Q: How does a binder cover a surface where oily side chains lie among charged ones, without leaving a charge in unfavorable surroundings? The target is a nucleoplasmin-like domain-containing protein from Pisolithus, and the minibinder has 76 residues.

Target sequence: MSTGSIQEFESKVKVIKTEHGDAFVCALRSNDKDAKTYKIVIGPLEIDIAVDLNKLTIVIEVYAYIPFIGKVQIVKTSGNLREGIAFTIGFPPFIGGSLTLKLDGKDVVLEYSFDAFGLHFGGGIVIFALP

Starting binder: NNEEGTEEEFRRFMRVMFRRMQRIAMRHMRRARREYGGEITEEIRRGLREDMREFMRKMYNDKEVEGEMWEEMQNE

This is the structural model for those sequences.
Amino acid sequence: MSTGSIQEFESKVKVIKTEHGDAFVCALRSNDKDAKTYKIVIGPLEIDIAVDLNKLTIVIEVYAYIPFIGKVQIVKTSGNLREGIAFTIGFPPFIGGSLTLKLDGKDVVLEYSFDAFGLHFGGGIVIFALP
Amino acid sequence: NNEEGTEEEFRRFMRVMFRRMQRIAMRHMRRARREYGGEITEEIRRGLREDMREFMRKMYNDKEVEGEMWEEMQNE
Repeated sequence: MSTGSIQEFESKVKVIKTEHGDAFVCALRSNDKDAKTYKIVIGPLEIDIAVDLNKLTIVIEVYAYIPFIGKVQIVKTSGNLREGIAFTIGFPPFIGGSLTLKLDGKDVVLEYSFDAFGLHFGGGIVIFALP
Repeated sequence: NNEEGTEEEFRRFMRVMFRRMQRIAMRHMRRARREYGGEITEEIRRGLREDMREFMRKMYNDKEVEGEMWEEMQNE
């Protein structure tokens, strides 16, 4: 079977349509049933999260893909989903804005508002739901 | 299984996206050399922003562009 179809790629990642383009959510394999890891792509940003499902603690790493420089970690932070985690992101002059991770009921929601290379990315996506 | 393949495909997608962004940036660096003596003028910066914006819009909203990137991923 060919693995080159767009439909096959989209079946392997969660695609979320937004006003400013699609976001992609990739759930990563974990040997620990009490932990979940995800990679989210919005524009030139990769947002990696690791969640402890018992404590609801979360570690967040944000990378920007910058021409000639490569993949650069621009944020590493942590917090608890019950309280929410809001933080600024940036790589002046190309990228700037903010991200928030929070619970909406059982849904883990990423809210974002940032500019990158002159294009605005804003919205909210559900990454996953707590059990 | 799906998650193992998904991470590999995600990584390949990111490499292809970065390669395309790099081509756009290189095109504008060549333009800077040709037209402005190598200086990164406001005109070069504007062109870079516009081309990156258009690429991002097409990549996330245009199934033909997604298909081209998908095919490129398979040659990784």

A: In general, it has to match both shape and polarity, here across a helix, strands and loops. All structures and binding outcomes here come from computation, with nothing measured. Each design adds mutations to the best binder so far, the incumbent, and is compared with it.

Q: What does F13E+Y60F do to the starting binder?

A: Predicted binding is weaker. Neither binder is placed reliably on the target, so contacts cannot explain it. One mutation puts a charge where helix 1 has an aromatic ring, and the other removes a hydroxyl from helix 2. Either could contribute.

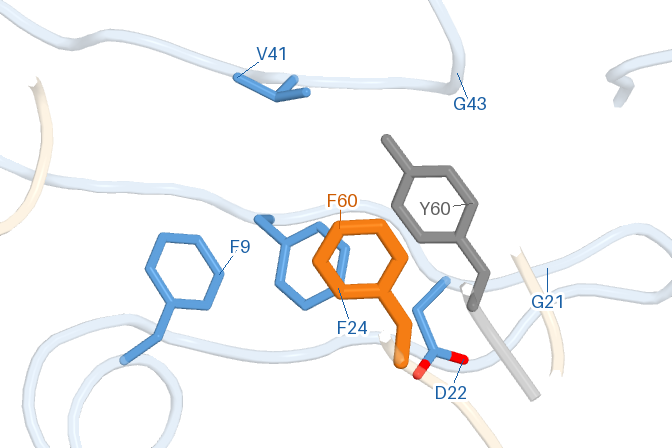
Y60F is shown with target F24, V41 and G43, with the old side chain gray, the new one orange and target residues blue. Only one of the repeated predictions is pictured each time, with dashes for its possible hydrogen bonds; the discussion ignores those that don't recur across predictions.

Q: And F10W+R57W?

A: Predicted affinity is about the same, and the start remains the incumbent. Bulky tryptophans in helices 1 and 2 leave the binder's position on the target unresolved.

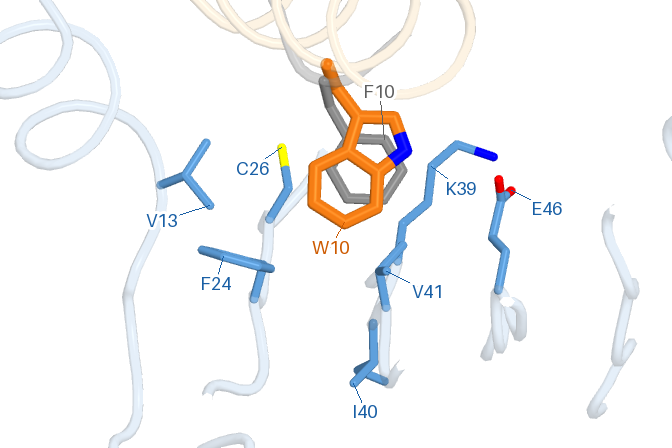
F10W is shown with target C26, K39, V41 and E46.

Q: How does F13R+W70F fare?

A: It has lower predicted affinity. Helix 1 gains a charge and helix 3 gets a smaller ring, with no dependable contacts to inspect. Designs with either charge at binder position 13 lose ground, which suggests a hydrophobic preference, although each carries another mutation.

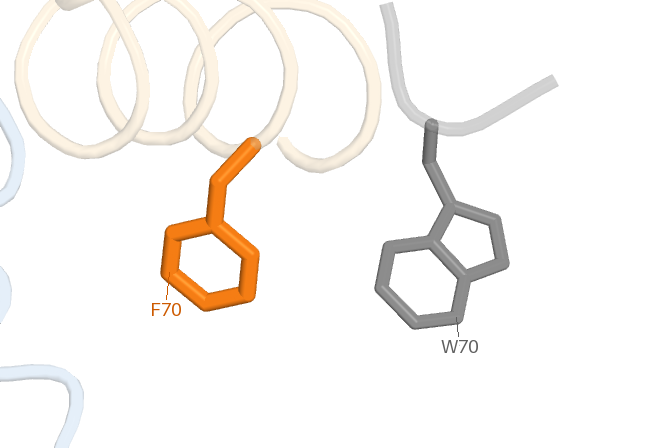
W70F is shown with the old binder overlaid on the new pose and no target residue near enough to draw.

Q: What if W70F comes in the pair F18Y+W70F?

A: Predicted binding hardly changes. An added hydroxyl in helix 1 and the smaller ring in helix 3 seem tolerated together, but how this design sits on the target is uncertain.

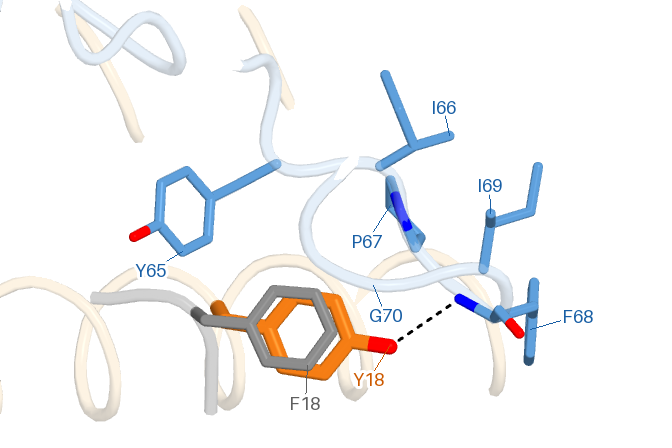
F18Y is shown with target Y65, I66, P67 and G70.

Q: What about M21G+Y60F?

A: This pair weakens predicted binding, again without a trustworthy placement. Glycine removes a hydrophobic side chain and may loosen helix 1. However, both designs containing Y60F do worse, so the missing hydroxyl in helix 2 remains a possible cause.

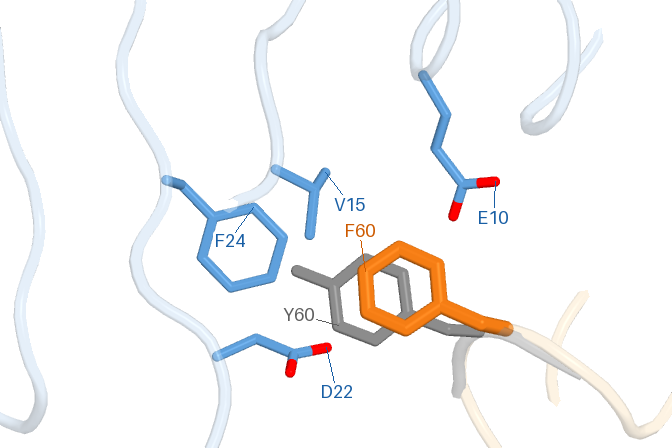
Y60F is shown with target E10, V15, D22 and F24, the old binder overlaid on the new pose.

Q: How does R57K+Y60T compare?

A: It is roughly level in predicted affinity. In helix 2, lysine preserves a positive charge and threonine replaces a large ring with a small polar group. The docking is too uncertain to say what either touches.

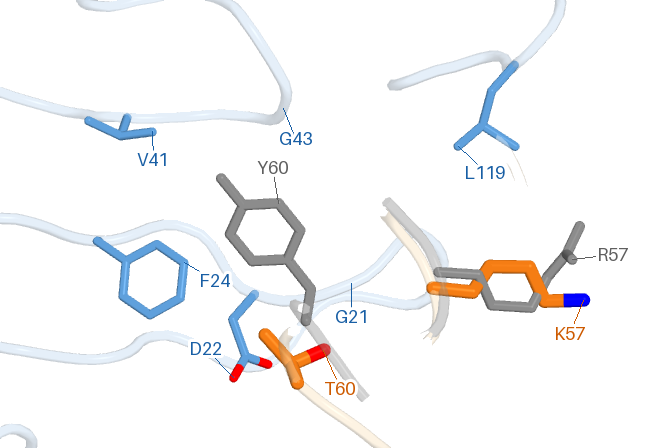
R57K+Y60T is shown with target D22, F24, G43 and L119.

Q: And Y60S+W70D?

A: Predicted binding stays much the same, despite the loss of aromatic rings from helices 2 and 3. With no settled interface before or after, this says little about their value in a well-seated binder.

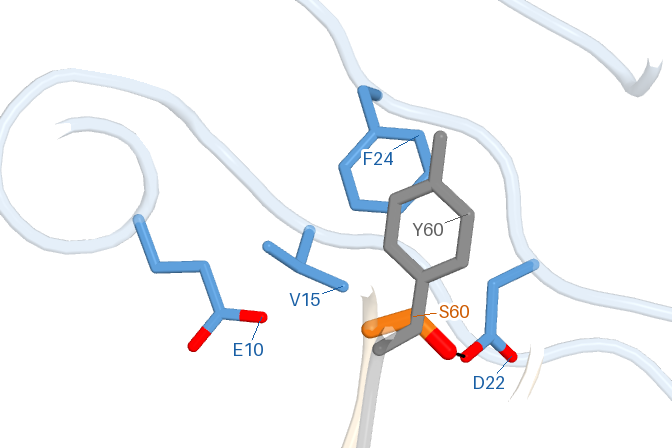
Y60S is shown with target E10, V15, D22 and F24, the old binder superimposed on the new pose.

Q: What does E9D do alone?

A: It leaves predicted affinity essentially unchanged. The acidic side chain in helix 1 becomes one carbon shorter, and the placement stays unclear. None of the mutations so far is carried forward.

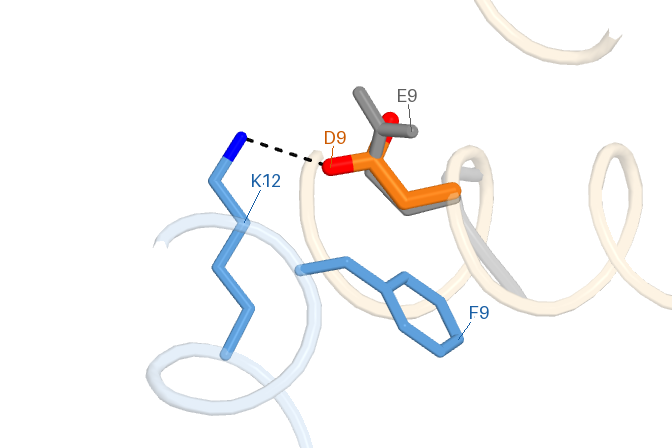
E9D is shown with target F9 and K12.

Q: What happens with M56F?

A: Predicted binding is far stronger, and this design becomes the incumbent. Where the start has no reliable placement, binder F56 in helix 2 now rests against target G43, P44 and F121. A flat, rigid ring can cover the exposed backbone at glycine and fit against proline and another aromatic ring. That plausibly anchors the helix better than flexible methionine does, and the gain belongs to this mutation alone.

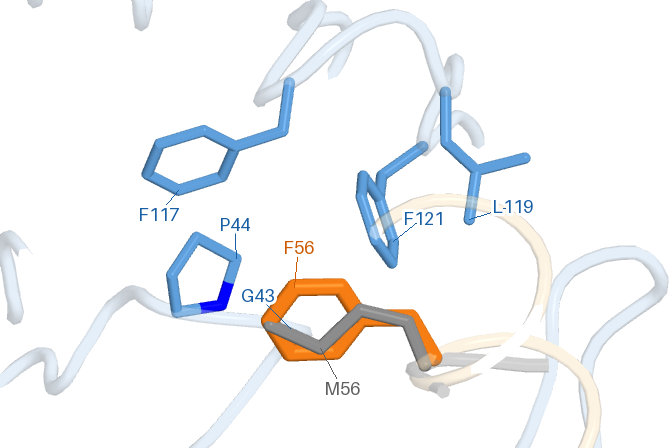
M56F is shown with target G43, P44, L119 and F121.

Q: On that background, what does G5I+F10W give?

A: Predicted affinity is higher, and both mutations are carried forward. Binder G5, in the opening loop, has no consistent partner. I5 nestles against target F9, C26 and L28, while its backbone hydrogen-bonds to the backbone of target A27 and R29. In helix 1, W10 keeps the contacts of F10 with target C26, K39, V41 and E46, and adds a hydrogen bond to E46.

The binder also shifts. Its E4 takes up contacts with target A27, L28 and R29, while its E3 leaves target R29 and its T6 leaves target K12. Fastening the loop is a plausible source of the gain, but neither mutation is isolated.

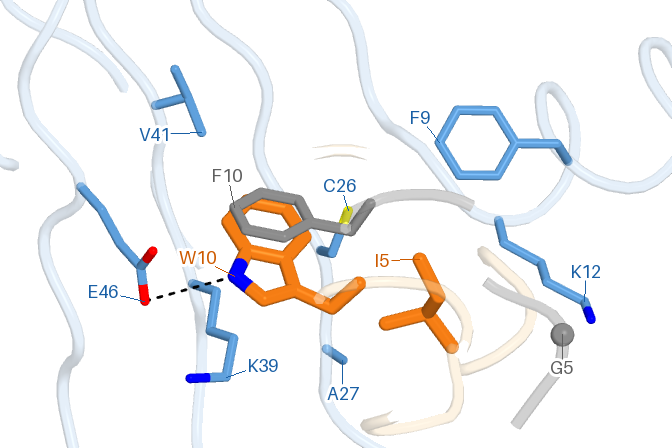
G5I+F10W is shown with target F9, C26, A27, V41 and E46.

Q: What follows from W10F+E66Q?

A: Predicted affinity is much higher, making this the incumbent. Restoring binder F10 gives up the hydrogen bond to target E46 but keeps the same packing partners. In helix 3, binder E66 lies close to the like charge of target E10, whereas neutral Q66 lies against target F9.

Elsewhere, binder E7 gains a salt bridge with target K39, and binder E3 and Y60 meet target S11 and A23, respectively. Relief of repulsion is a reasonable inference, though the smaller ring at position 10 may also help.

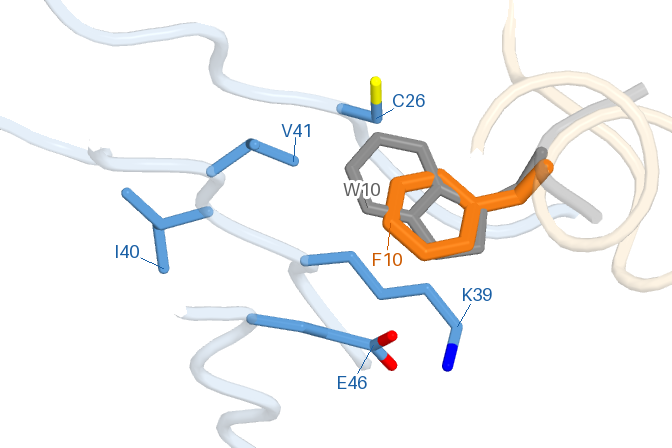
W10F is shown with target C26, K39, V41 and E46.

Q: What is the effect of Y60H?

A: Predicted binding is about as strong, so the incumbent keeps Y60. Both rings reach from helix 2 to target D22, A23 and F24 and hydrogen-bond to the backbone of G43. Histidine loses the bond to the target's V41 backbone, and binder N61 loses its bond to target K17, while binder Q66 gains contact with target F24. A smaller polar ring appears to do most of the same work.

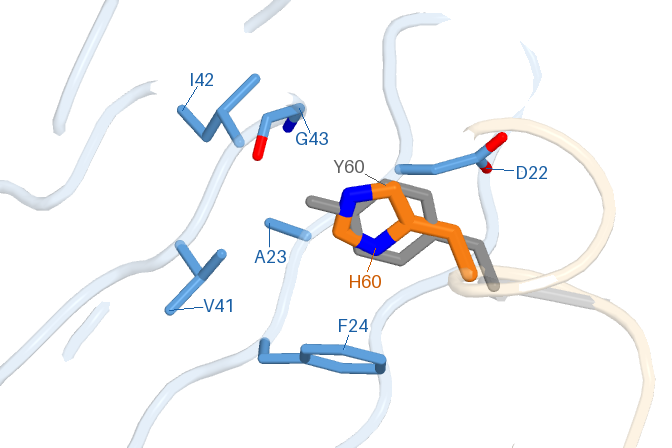
Y60H is shown with target D22, A23, F24, V41 and G43.

Q: And K63R+E64R?

A: There is little change in predicted affinity, and neither is kept. In helix 3, R63 preserves the contact with target I6 and the salt bridge with target E10, as another long cation might. Binder position 64 touches target M1 with either charge. The hydrogen bond from binder N61 to target K17 disappears without an evident net cost.

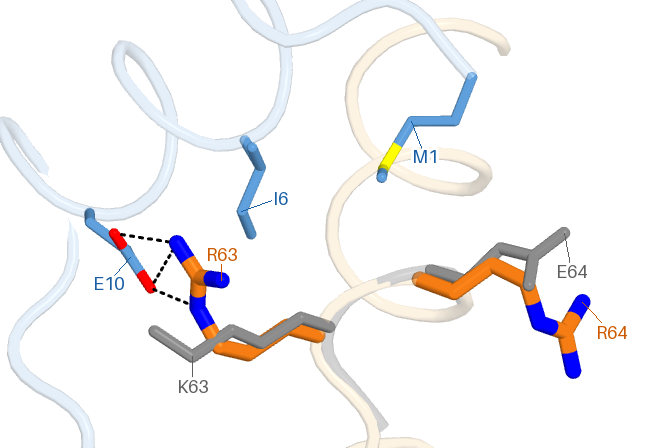
K63R+E64R is shown with target M1, I6 and E10.

Q: Where does M59R+E71H land?

A: Predicted binding is weaker, so the incumbent stands. Binder M59 in helix 2 leans on target F24, and arginine trades that contact for a salt bridge with target E10. In helix 3, E71 only grazes target M1, S2 and S5, and H71 has no lasting contact.

As the binder repositions, its E3 loses backbone pairing and packing with target S11, and its T6 leaves target R29. New contacts join binder E3 to target K12, and binder I5 to target F9 and K12. The salt bridge may not repay the lost hydrophobic cover and the rearranged loop, but E71H could share the blame.

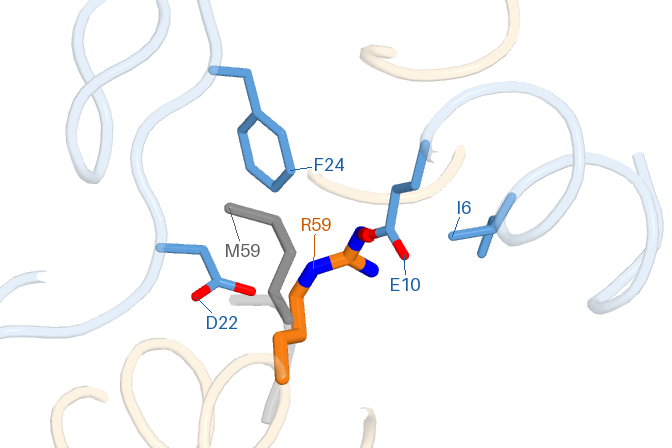
M59R is shown with target I6, E10, D22 and F24.

Q: What about Q66M?

A: Predicted affinity barely moves, and Q66 stays. Methionine retains the contact with target F9 and also reaches target I6, while binder K63 gains packing against target E10. Since the extra contact brings no clear benefit, being uncharged may matter more at this helix 3 position than being oily.

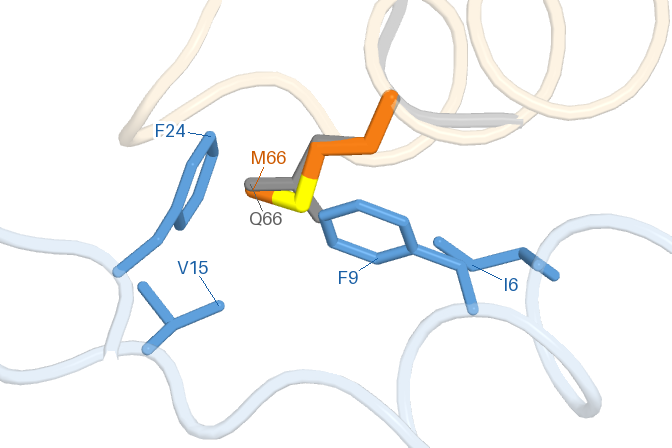
Q66M is shown with target I6, F9, V15 and F24.

Q: How does M52L+F56Y do?

A: It roughly matches the incumbent in predicted binding and is not adopted. In helix 2, M52 just brushes target P67 and L119, whereas L52 settles against target F117. Y56 covers target G43, P44, L119 and F121 as F56 does, which fits the idea that the ring is what counts. Binder N61 loses its hydrogen bonds to target K17 and D22, and binder E68 leaves target M1, so gains and losses might cancel.

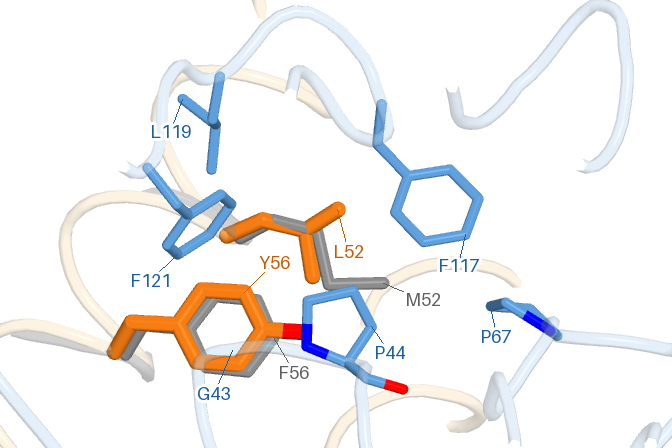
M52L+F56Y is shown with target G43, P44, F117, L119 and F121.

Q: And R49K+K63Q?

A: Predicted affinity is similar, leaving the incumbent in place. Either long side chain at position 49 in helix 2 lies along target G118 and L119. Binder Q63 still touches target I6 and replaces the salt bridge to target E10 with a hydrogen bond, so a full charge seems dispensable there. Binder N2 gains a hydrogen bond to the backbone of target E10, while binder N61 lets go of target K17 and D22.

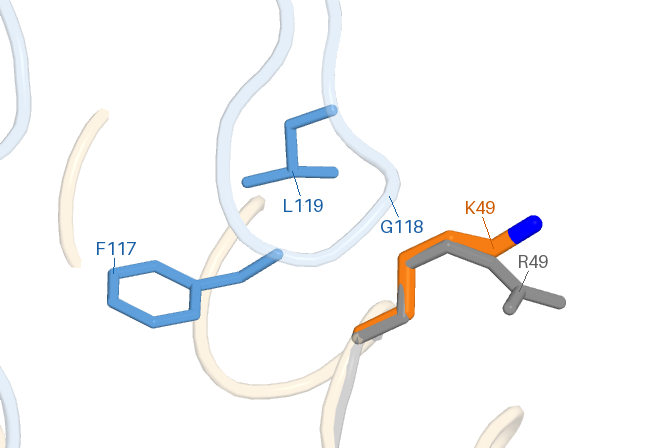
R49K is shown with target F117, G118 and L119.

Q: What does T6Y do?

A: Predicted binding is far weaker, and T6 is retained. Both side chains touch target R29 from the binder's opening loop, but their neighbors fare differently. With tyrosine, binder E3 loses its backbone hydrogen bond and packing with target S11, and binder E7 loses its salt bridge with target K39. Binder Y60 does gain a bond to the backbone of target D22. The bulky ring probably disturbs how the loop and the start of helix 1 lie on the target.

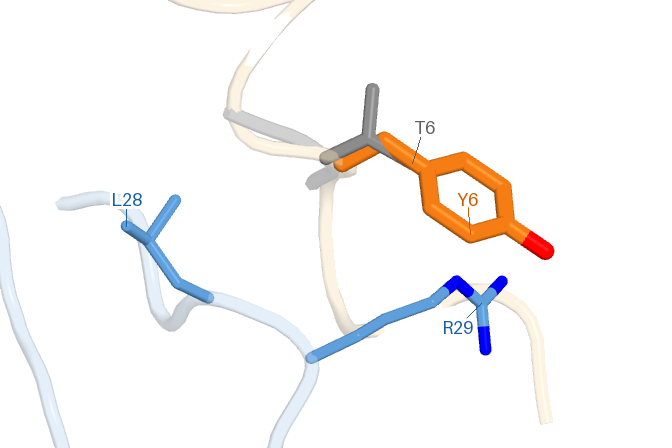
T6Y is shown with target L28 and R29.

Q: Which design is best overall?

A: It is the start with G5I+M56F+E66Q, with position 10 back to phenylalanine. Its predicted affinity is far higher than that of the start, and its interface is modelled with confidence.

Final binder: NNEEITEEEFRRFMRVMFRRMQRIAMRHMRRARREYGGEITEEIRRGLREDMREFFRKMYNDKEVQGEMWEEMQNE

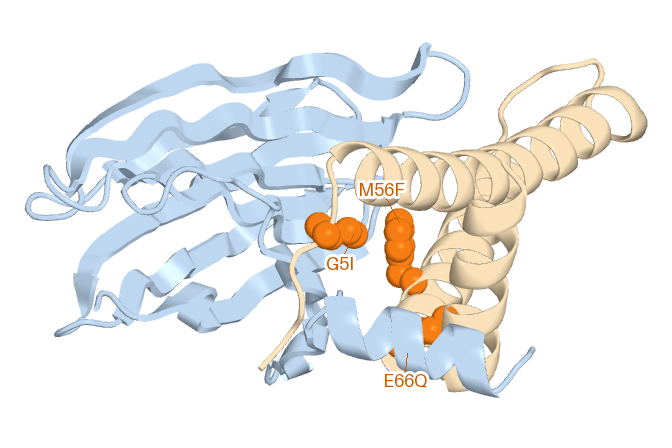
The whole final complex is shown with the target pale blue, the binder pale orange and the side chains of G5I+M56F+E66Q as orange spheres.

Q: What does this target want from a binder?

A: The predictions most clearly favor an aromatic ring at binder position 56, against target G43, P44, L119 and F121. On the evidence of paired mutations, they also favor a hydrophobic residue at position 5, with its backbone bonded to target A27 and R29, and an uncharged residue at position 66, near target F9 and E10.

Helix 1 supplies a broad hydrophobic face in the model. Binder F10 covers target C26 and V41, binder F13 meets target F9 and F24, and binder F18 and the surrounding methionines line the target's Y65 to F68 stretch. A ring that can hydrogen-bond suits binder position 60, and a long hydrogen-bond donor suits position 63. Binder W70 lies against the target's helix, and binder E7 pairs with target K39, though neither contribution is isolated.

The predictions argue against bulky tyrosine at binder position 6. With less certainty, because these mutations come in pairs, they also disfavor a charge at 13, glycine at 21, arginine at 59, phenylalanine at 60 and an acid at 66. An added hydrogen bond or salt bridge does not by itself raise predicted affinity, particularly when existing packing or the loop's backbone pairing is lost along the way.